Side-chain substitutions in a minibinder against an Aneurinibacillus 5' nucleotidase

The surface that the binder covered on the NT5C-type 5' nucleotidase from Aneurinibacillus combined strands bearing aromatic and aliphatic side chains with adjoining loops and helices, which supplied further hydrophobic groups and positive charges. The binder was a helical protein of 71 residues. All structures and effects on binding described here were computed, and are plausible estimates rather than measurements.

Target sequence: MNSKQIILVDIDNSISATNEKLKEVVPGFTTERYPFPFPPHFFEESSIFDDVKPVKGAMEKLKEWHDKGHFIYYVTARDSSSFHRTVRWLKKHGFPSSLVICSKNKQRVASIIGATIAVDDAPNEIEQLKSVVARVLVPAHDYNKQYENRFFNWSDVAI

Starting binder sequence: MSDEDLTPEERRERSARKNREFQRFVARVEELGRDSDPGRERARRIVEAYRDSGGDPPEQDDDALEAAVRR

Co-folded model of the target and the binder:
Amino acid sequence: MNSKQIILVDIDNSISATNEKLKEVVPGFTTERYPFPFPPHFFEESSIFDDVKPVKGAMEKLKEWHDKGHFIYYVTARDSSSFHRTVRWLKKHGFPSSLVICSKNKQRVASIIGATIAVDDAPNEIEQLKSVVARVLVPAHDYNKQYENRFFNWSDVAI
Amino acid sequence: MSDEDLTPEERRERSARKNREFQRFVARVEELGRDSDPGRERARRIVEAYRDSGGDPPEQDDDALEAAVRR
């Protein structure tokens, strides 16, 4: 309310269950090999970003943040060719309307937009985001166990 | 389609089209933000973020732009 947050929200494996979709459709996919080596343009030439299911509770929590006056920016490392399908996916699943920024440099984006909180699962992004935001909220996955205070259910997340 | 598949004229045309789309985006974002100091600052930051990330924010819904700028 009097402390509106600017929140950078990752998409894949934070609000979309991308690894669950990959386990379904990619032979040999495993999170034990992190990061998994996909060929160039793999995601752009697939329907994975269209077909992935939202993470339980994510839409509701983000809607709560939006309704309380917080600013949400969806910032994704997806290639910019996936921009339109990403916007469509967010709308399809009821996520609050806000901007989608495709960038491989989330630290710089966070600095530019003045983000105070970030949500991201990827260790490399978490480390970079820690230098510019007050809090990094980490959805728990087997490749980010080194972080304390990870969350397992979106319903438990409080800002 | 990769850039290597395009003629020089086709590359110039694609680049010009993308620039026009970006300038329309900038104009819209600035219009949404111009009525307040916080709105102008948010508009400036949004434009900078998209320019930095490769300048390709086509065809977003007005609702998304308003949510990001005007609130």

The binder's second helix ran from Arg42, against target Phe71, to Asp52, which formed a salt bridge with target Arg108. The following loop met target Phe83 and Lys91, and the third helix covered target Ser97 to Leu99. Each trial was made from, and compared with, the best design so far, called the baseline.

With Arg45Tyr and Tyr50Met in place, the binder was predicted to bind worse. Binder Arg45 had lain against target Ile112 and Ile113, and binder Tyr50 against target Leu99 to Ile101, each also hydrogen bonding to the target backbone. The variant could not be placed reliably. Loss of those bonds was a possible cause, but the two substitutions could not be judged separately.

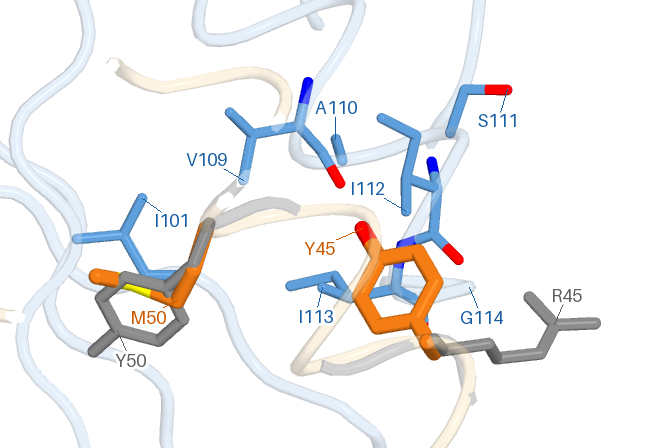
Arg45Tyr and Tyr50Met laid onto the earlier pose near target Ile101, Ile112 and Ile113, with old side chains gray, new ones orange and target residues blue. Each close-up shows one of several predicted models, with close polar atoms joined by dashes; the discussion ignores those that don't recur across predictions.

Given Ile46Phe, predicted binding dropped. The isoleucine had rested on target Tyr73 and Leu99, and no dependable arrangement emerged for its replacement. Since both side chains are hydrophobic, the size or shape of the ring may have been the difficulty.

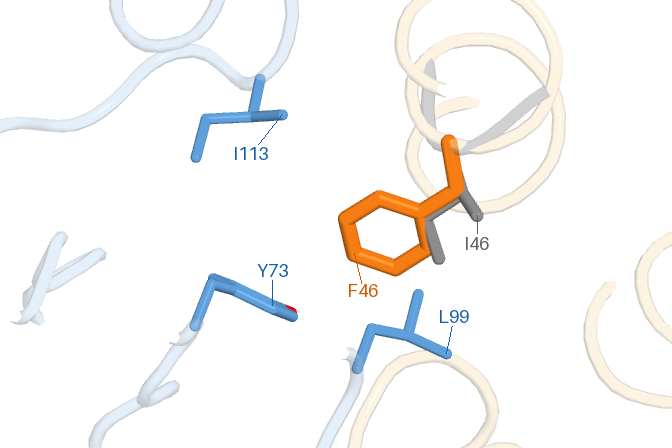
Ile46Phe beside target Tyr73, Leu99 and Ile113.

After Glu48Lys, the binder showed a computed gain in affinity, and this variant became the baseline. The lysine kept the second helix's contact with target Ile112, while binder Ala68 gained packing against target Tyr73. Local charge did not explain the gain, because the lysine lay near the similarly charged target Arg108.

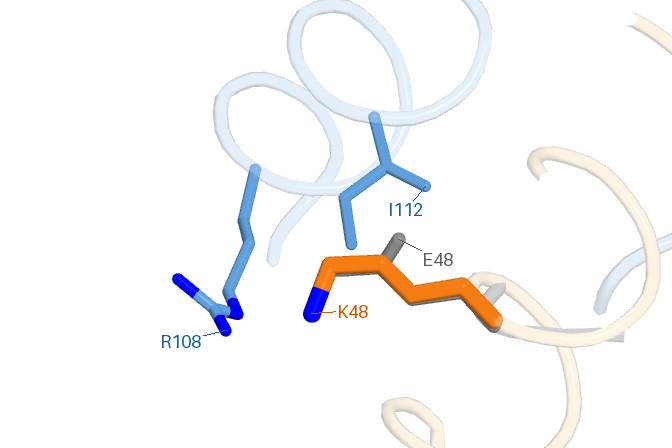
Glu48Lys beside target Arg108 and Ile112.

Arg71Gln, at the binder's C terminus, was predicted to impair binding. The arginine had hydrogen bonded to the backbone of target His66 and His70, whereas glutamine kept only the contact with target Phe71. Binder Ala68 also lost its hold on target Tyr73, and new contacts elsewhere apparently did not compensate.

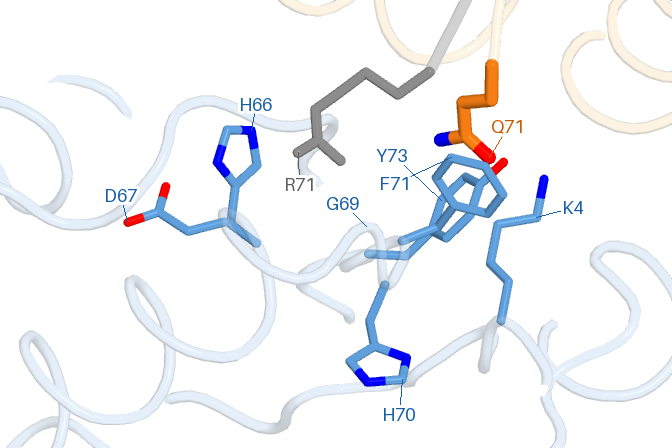
Arg71Gln beside target His66, His70, Phe71 and Tyr73.

With Gln60Phe in the loop between the second and third helices, the binder was expected to bind far worse. Glutamine had fitted against target Phe83 and Leu99 and hydrogen bonded to the backbone of target Val100. Phenylalanine, whose side chain cannot form that bond, merely grazed target Phe83, and both flanking helices lost contacts. Hydrophobic neighbours did not seem to make this a site for a ring.

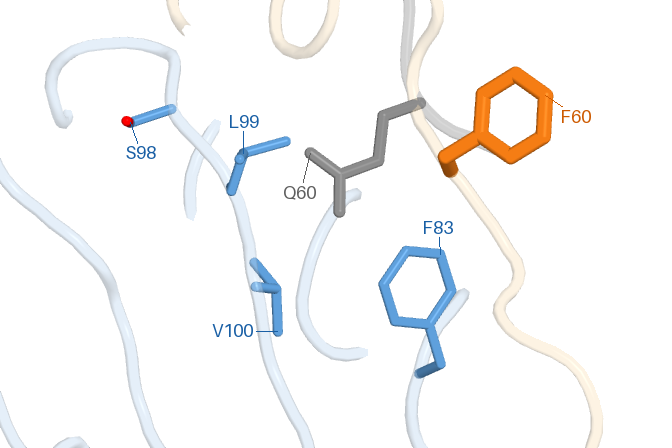
Gln60Phe beside target Phe83, Leu99 and Val100.

Modelled binding rose with Ser53Ile, which was carried forward. The serine, on the second helix, had only skimmed target Ile101 to Ser103 and Val109. Isoleucine settled against target Val109 and binder Ala49 gained contact with target Ile112, although binder Ile46 left target Tyr73. The larger nonpolar side chain probably filled space that serine could not.

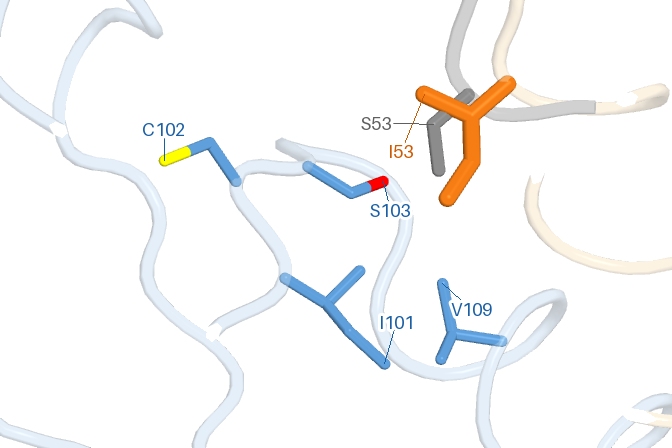
Ser53Ile beside target Ile101, Cys102, Ser103 and Val109.

After Gln60Lys, the binder showed a large predicted loss in affinity. Its position on the target became uncertain, so no new contacts could be assigned. A charged amine was presumably a poor replacement for the neutral amide that had reached the backbone of target Val100 beside Phe83 and Leu99.

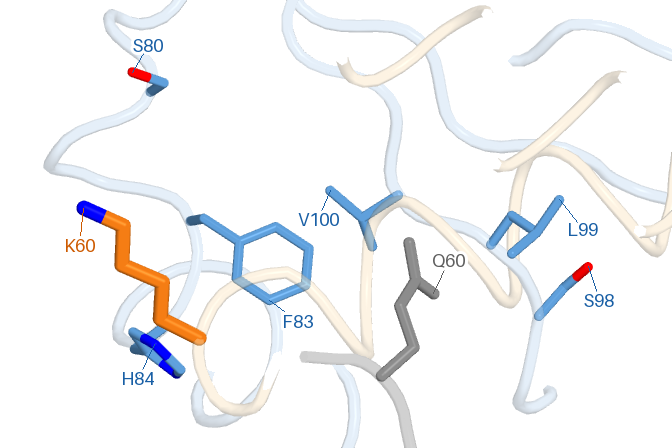
Gln60Lys laid onto the earlier pose near target Phe83, Leu99 and Val100.

Ile53Glu left computed binding about where it was, and isoleucine was retained. Glutamate still touched target Val109, reached target Asn105 and formed a salt bridge with target Arg108. However, binder Asp52 lost its packing against that arginine, and binder Gln60 its bond to target Val100. These losses, with the cost of desolvating a charge, may have cancelled the gains.

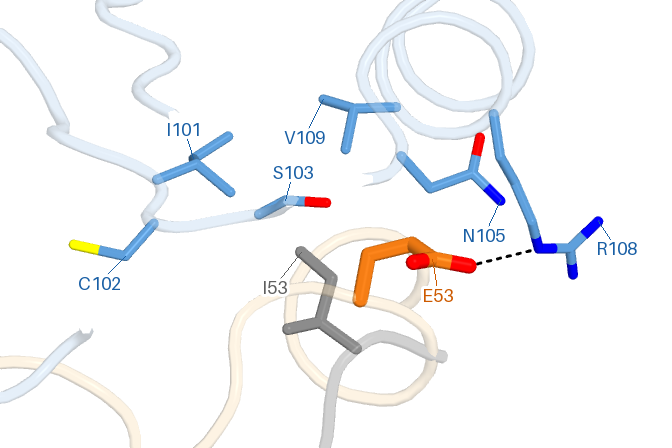
Ile53Glu beside target Asn105, Arg108 and Val109.

With Gln60Arg in place, the binder was predicted to bind far worse. Arginine made no lasting contact where glutamine had engaged target Phe83, Leu99 and Val100. The binder shifted, and its Asp52 lost the salt bridge to target Arg108, suggesting that a long, charged side chain in this loop could unsettle the second helix too.

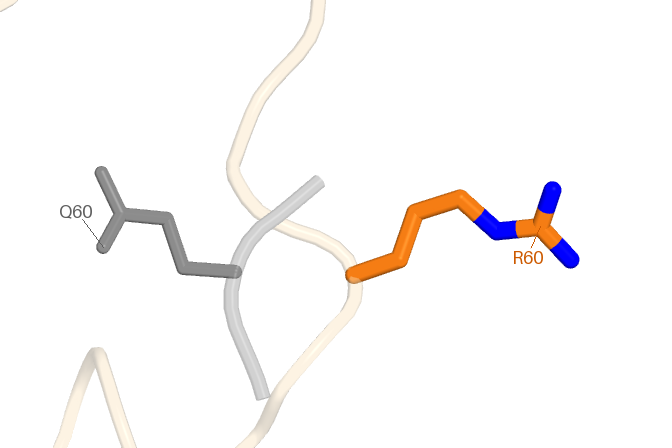
Gln60Arg with the old binder laid onto the new pose and no target residue near enough to be drawn.

Given Ile46Asp and Leu65Lys together, expected binding dropped steeply. Binder Ile46 had pressed against target Leu99, which binder Leu65 brushed from the third helix. No trustworthy complex was obtained for the variant. Bringing charges to this nonpolar patch was a likely penalty, though the share due to each substitution remained unknown.

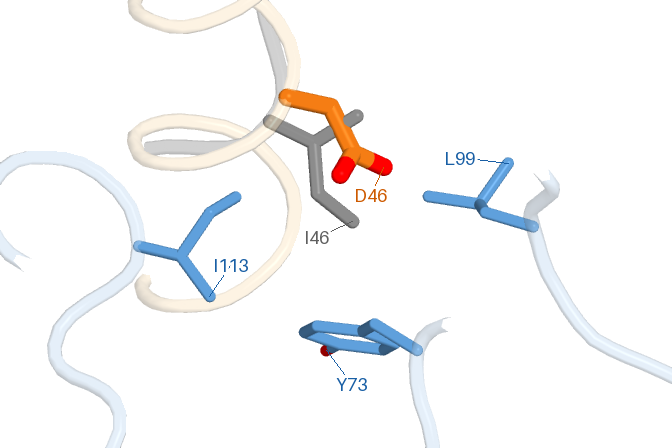
Ile46Asp laid onto the earlier pose near target Tyr73, Leu99 and Ile113.

After Arg71Thr, predicted affinity was about level with the baseline, which was kept. Threonine touched target His66 but lacked the arginine's bonds to the target backbone. Meanwhile binder Arg42 gained hydrogen bonds to target Tyr73 and the backbone of target Ile113, perhaps making up the difference.

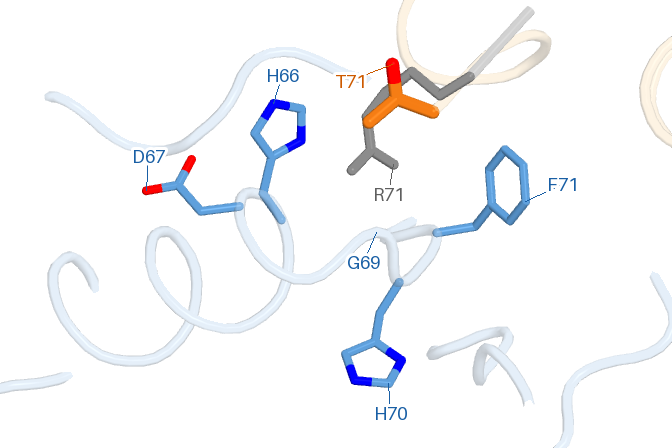
Arg71Thr beside target His66, Gly69, His70 and Phe71.

Ala64Thr, in the third helix, greatly impaired modelled binding. Alanine had sat against target Ser98, with a backbone hydrogen bond to target Ser97. Threonine added contact with target Leu99 but lost that bond, and packing was lost at binder Ala49, Ile53 and Ala68. The branched side chain may have prevented a close approach.

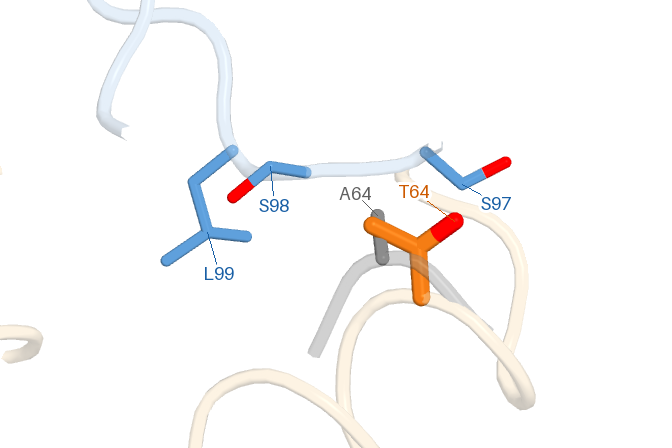
Ala64Thr beside target Ser97, Ser98 and Leu99.

With Arg42Ala in place, the binder was computed to bind far worse. The arginine had lain against target Phe71, while alanine made no persistent contact. Covering that ring appeared to need a long side chain, although this contact alone hardly explained so large an effect.

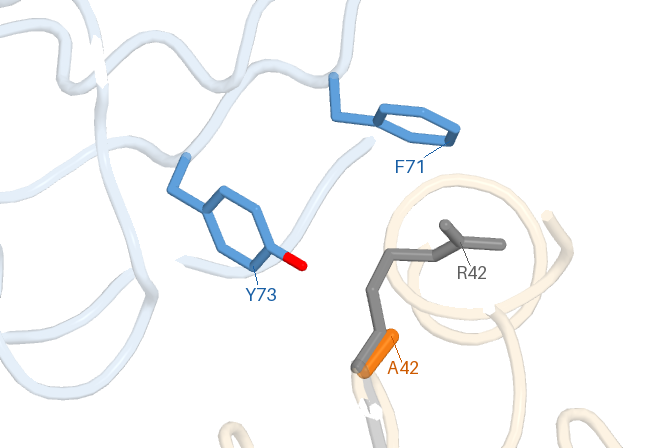
Arg42Ala beside target Phe71 and Tyr73.

Given Glu21Arg and Arg71Gln together, predicted binding rose, and both entered the baseline. Position 21, in the binder's first helix, had no stable target contact before or after. Binder Gln71 exchanged the arginine's contacts around target His66 for a hydrogen bond to target Lys4, and binder Ile53 lost its packing on target Val109. The contacts did not clearly explain the gain. Arg71Gln alone had been unfavourable on an earlier baseline and Glu21Arg was never tried alone, so neither could be credited.

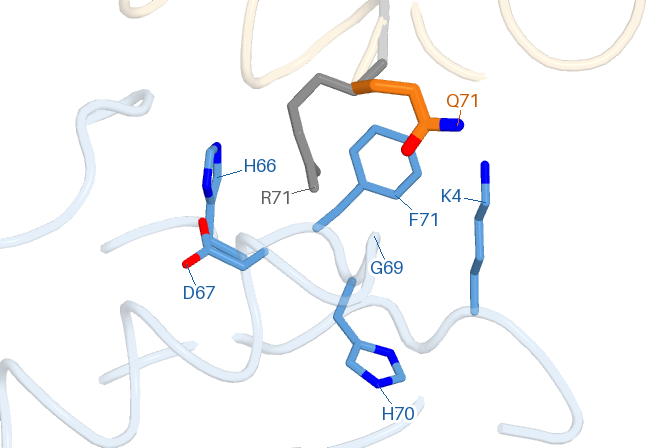
Arg71Gln beside target Lys4, His66, His70 and Phe71.

After Gln60Met, the binder showed a large loss in expected affinity. In this baseline the glutamine rested on target Phe83 and Leu99 without its earlier backbone bond, so loss of that bond could not be the whole explanation. Methionine, though similar in size, held no steady contact. Together with the other replacements, this suggested that the loop needed both glutamine's shape and its neutral polarity.

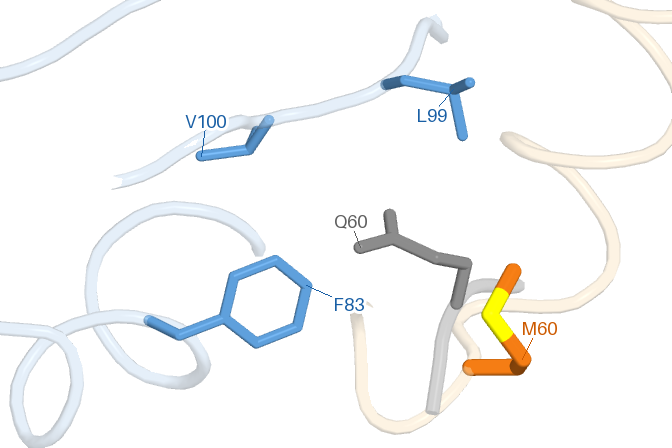
Gln60Met beside target Phe83, Leu99 and Val100.

Arg45Trp combined with Asp52Trp was predicted to impair binding. Binder Trp45 touched target Ile113, and binder Trp52 spread over target Asn105, Arg108, Val109 and Ile112. Gone were the arginine's bond to the backbone of target Ile112 and the aspartate's salt bridge with target Arg108. Aromatic bulk apparently did not repay these polar interactions, though neither substitution was isolated.

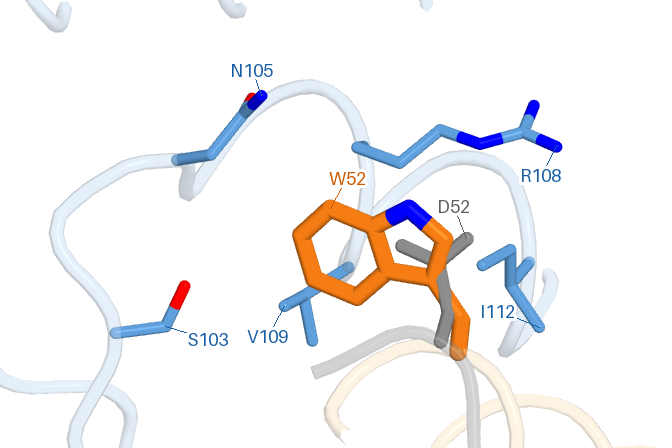
Asp52Trp beside target Asn105, Arg108, Val109 and Ile112.

The best design overall carried Glu21Arg, Glu48Lys, Ser53Ile and Arg71Gln. It was predicted to bind far better than the starting design, and its interface was modelled with confidence.

Final binder sequence: MSDEDLTPEERRERSARKNRRFQRFVARVEELGRDSDPGRERARRIVKAYRDIGGDPPEQDDDALEAAVRQ

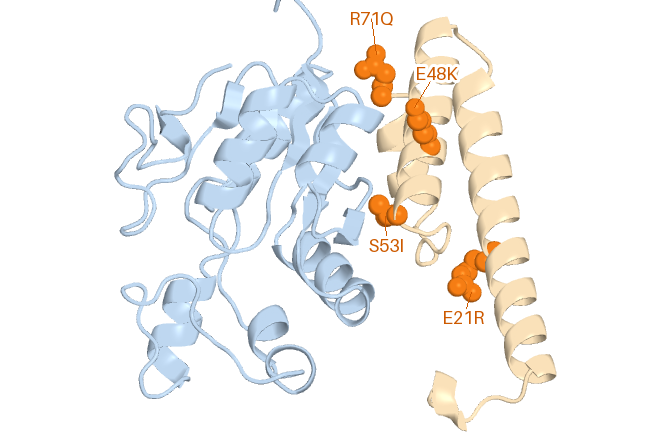
The whole final complex, with the target pale blue, the binder pale orange and side chains that differ from the start as orange spheres.

Taken together, the predictions favoured a second helix with the long Arg42 on target Phe71 and the aliphatic Ile46 on target Leu99. They also favoured keeping binder Arg45 and Tyr50 bonded to the target backbone and binder Asp52 paired with target Arg108, although these were changed only in pairs. Lysine was preferred to glutamate at binder position 48, and isoleucine to serine at 53, where glutamate did about as well as isoleucine. Beyond that helix, the strongest preferences were for glutamine at binder position 60, against target Phe83 and Leu99, and a small alanine at 64, against target Ser97 and Ser98, while the choice at 71 appeared to depend on context. The predictions argued against replacing binder Gln60, shortening Arg42, enlarging Ile46 or Ala64, bringing charges to the patch around target Leu99, and trading polar anchors for aromatic bulk.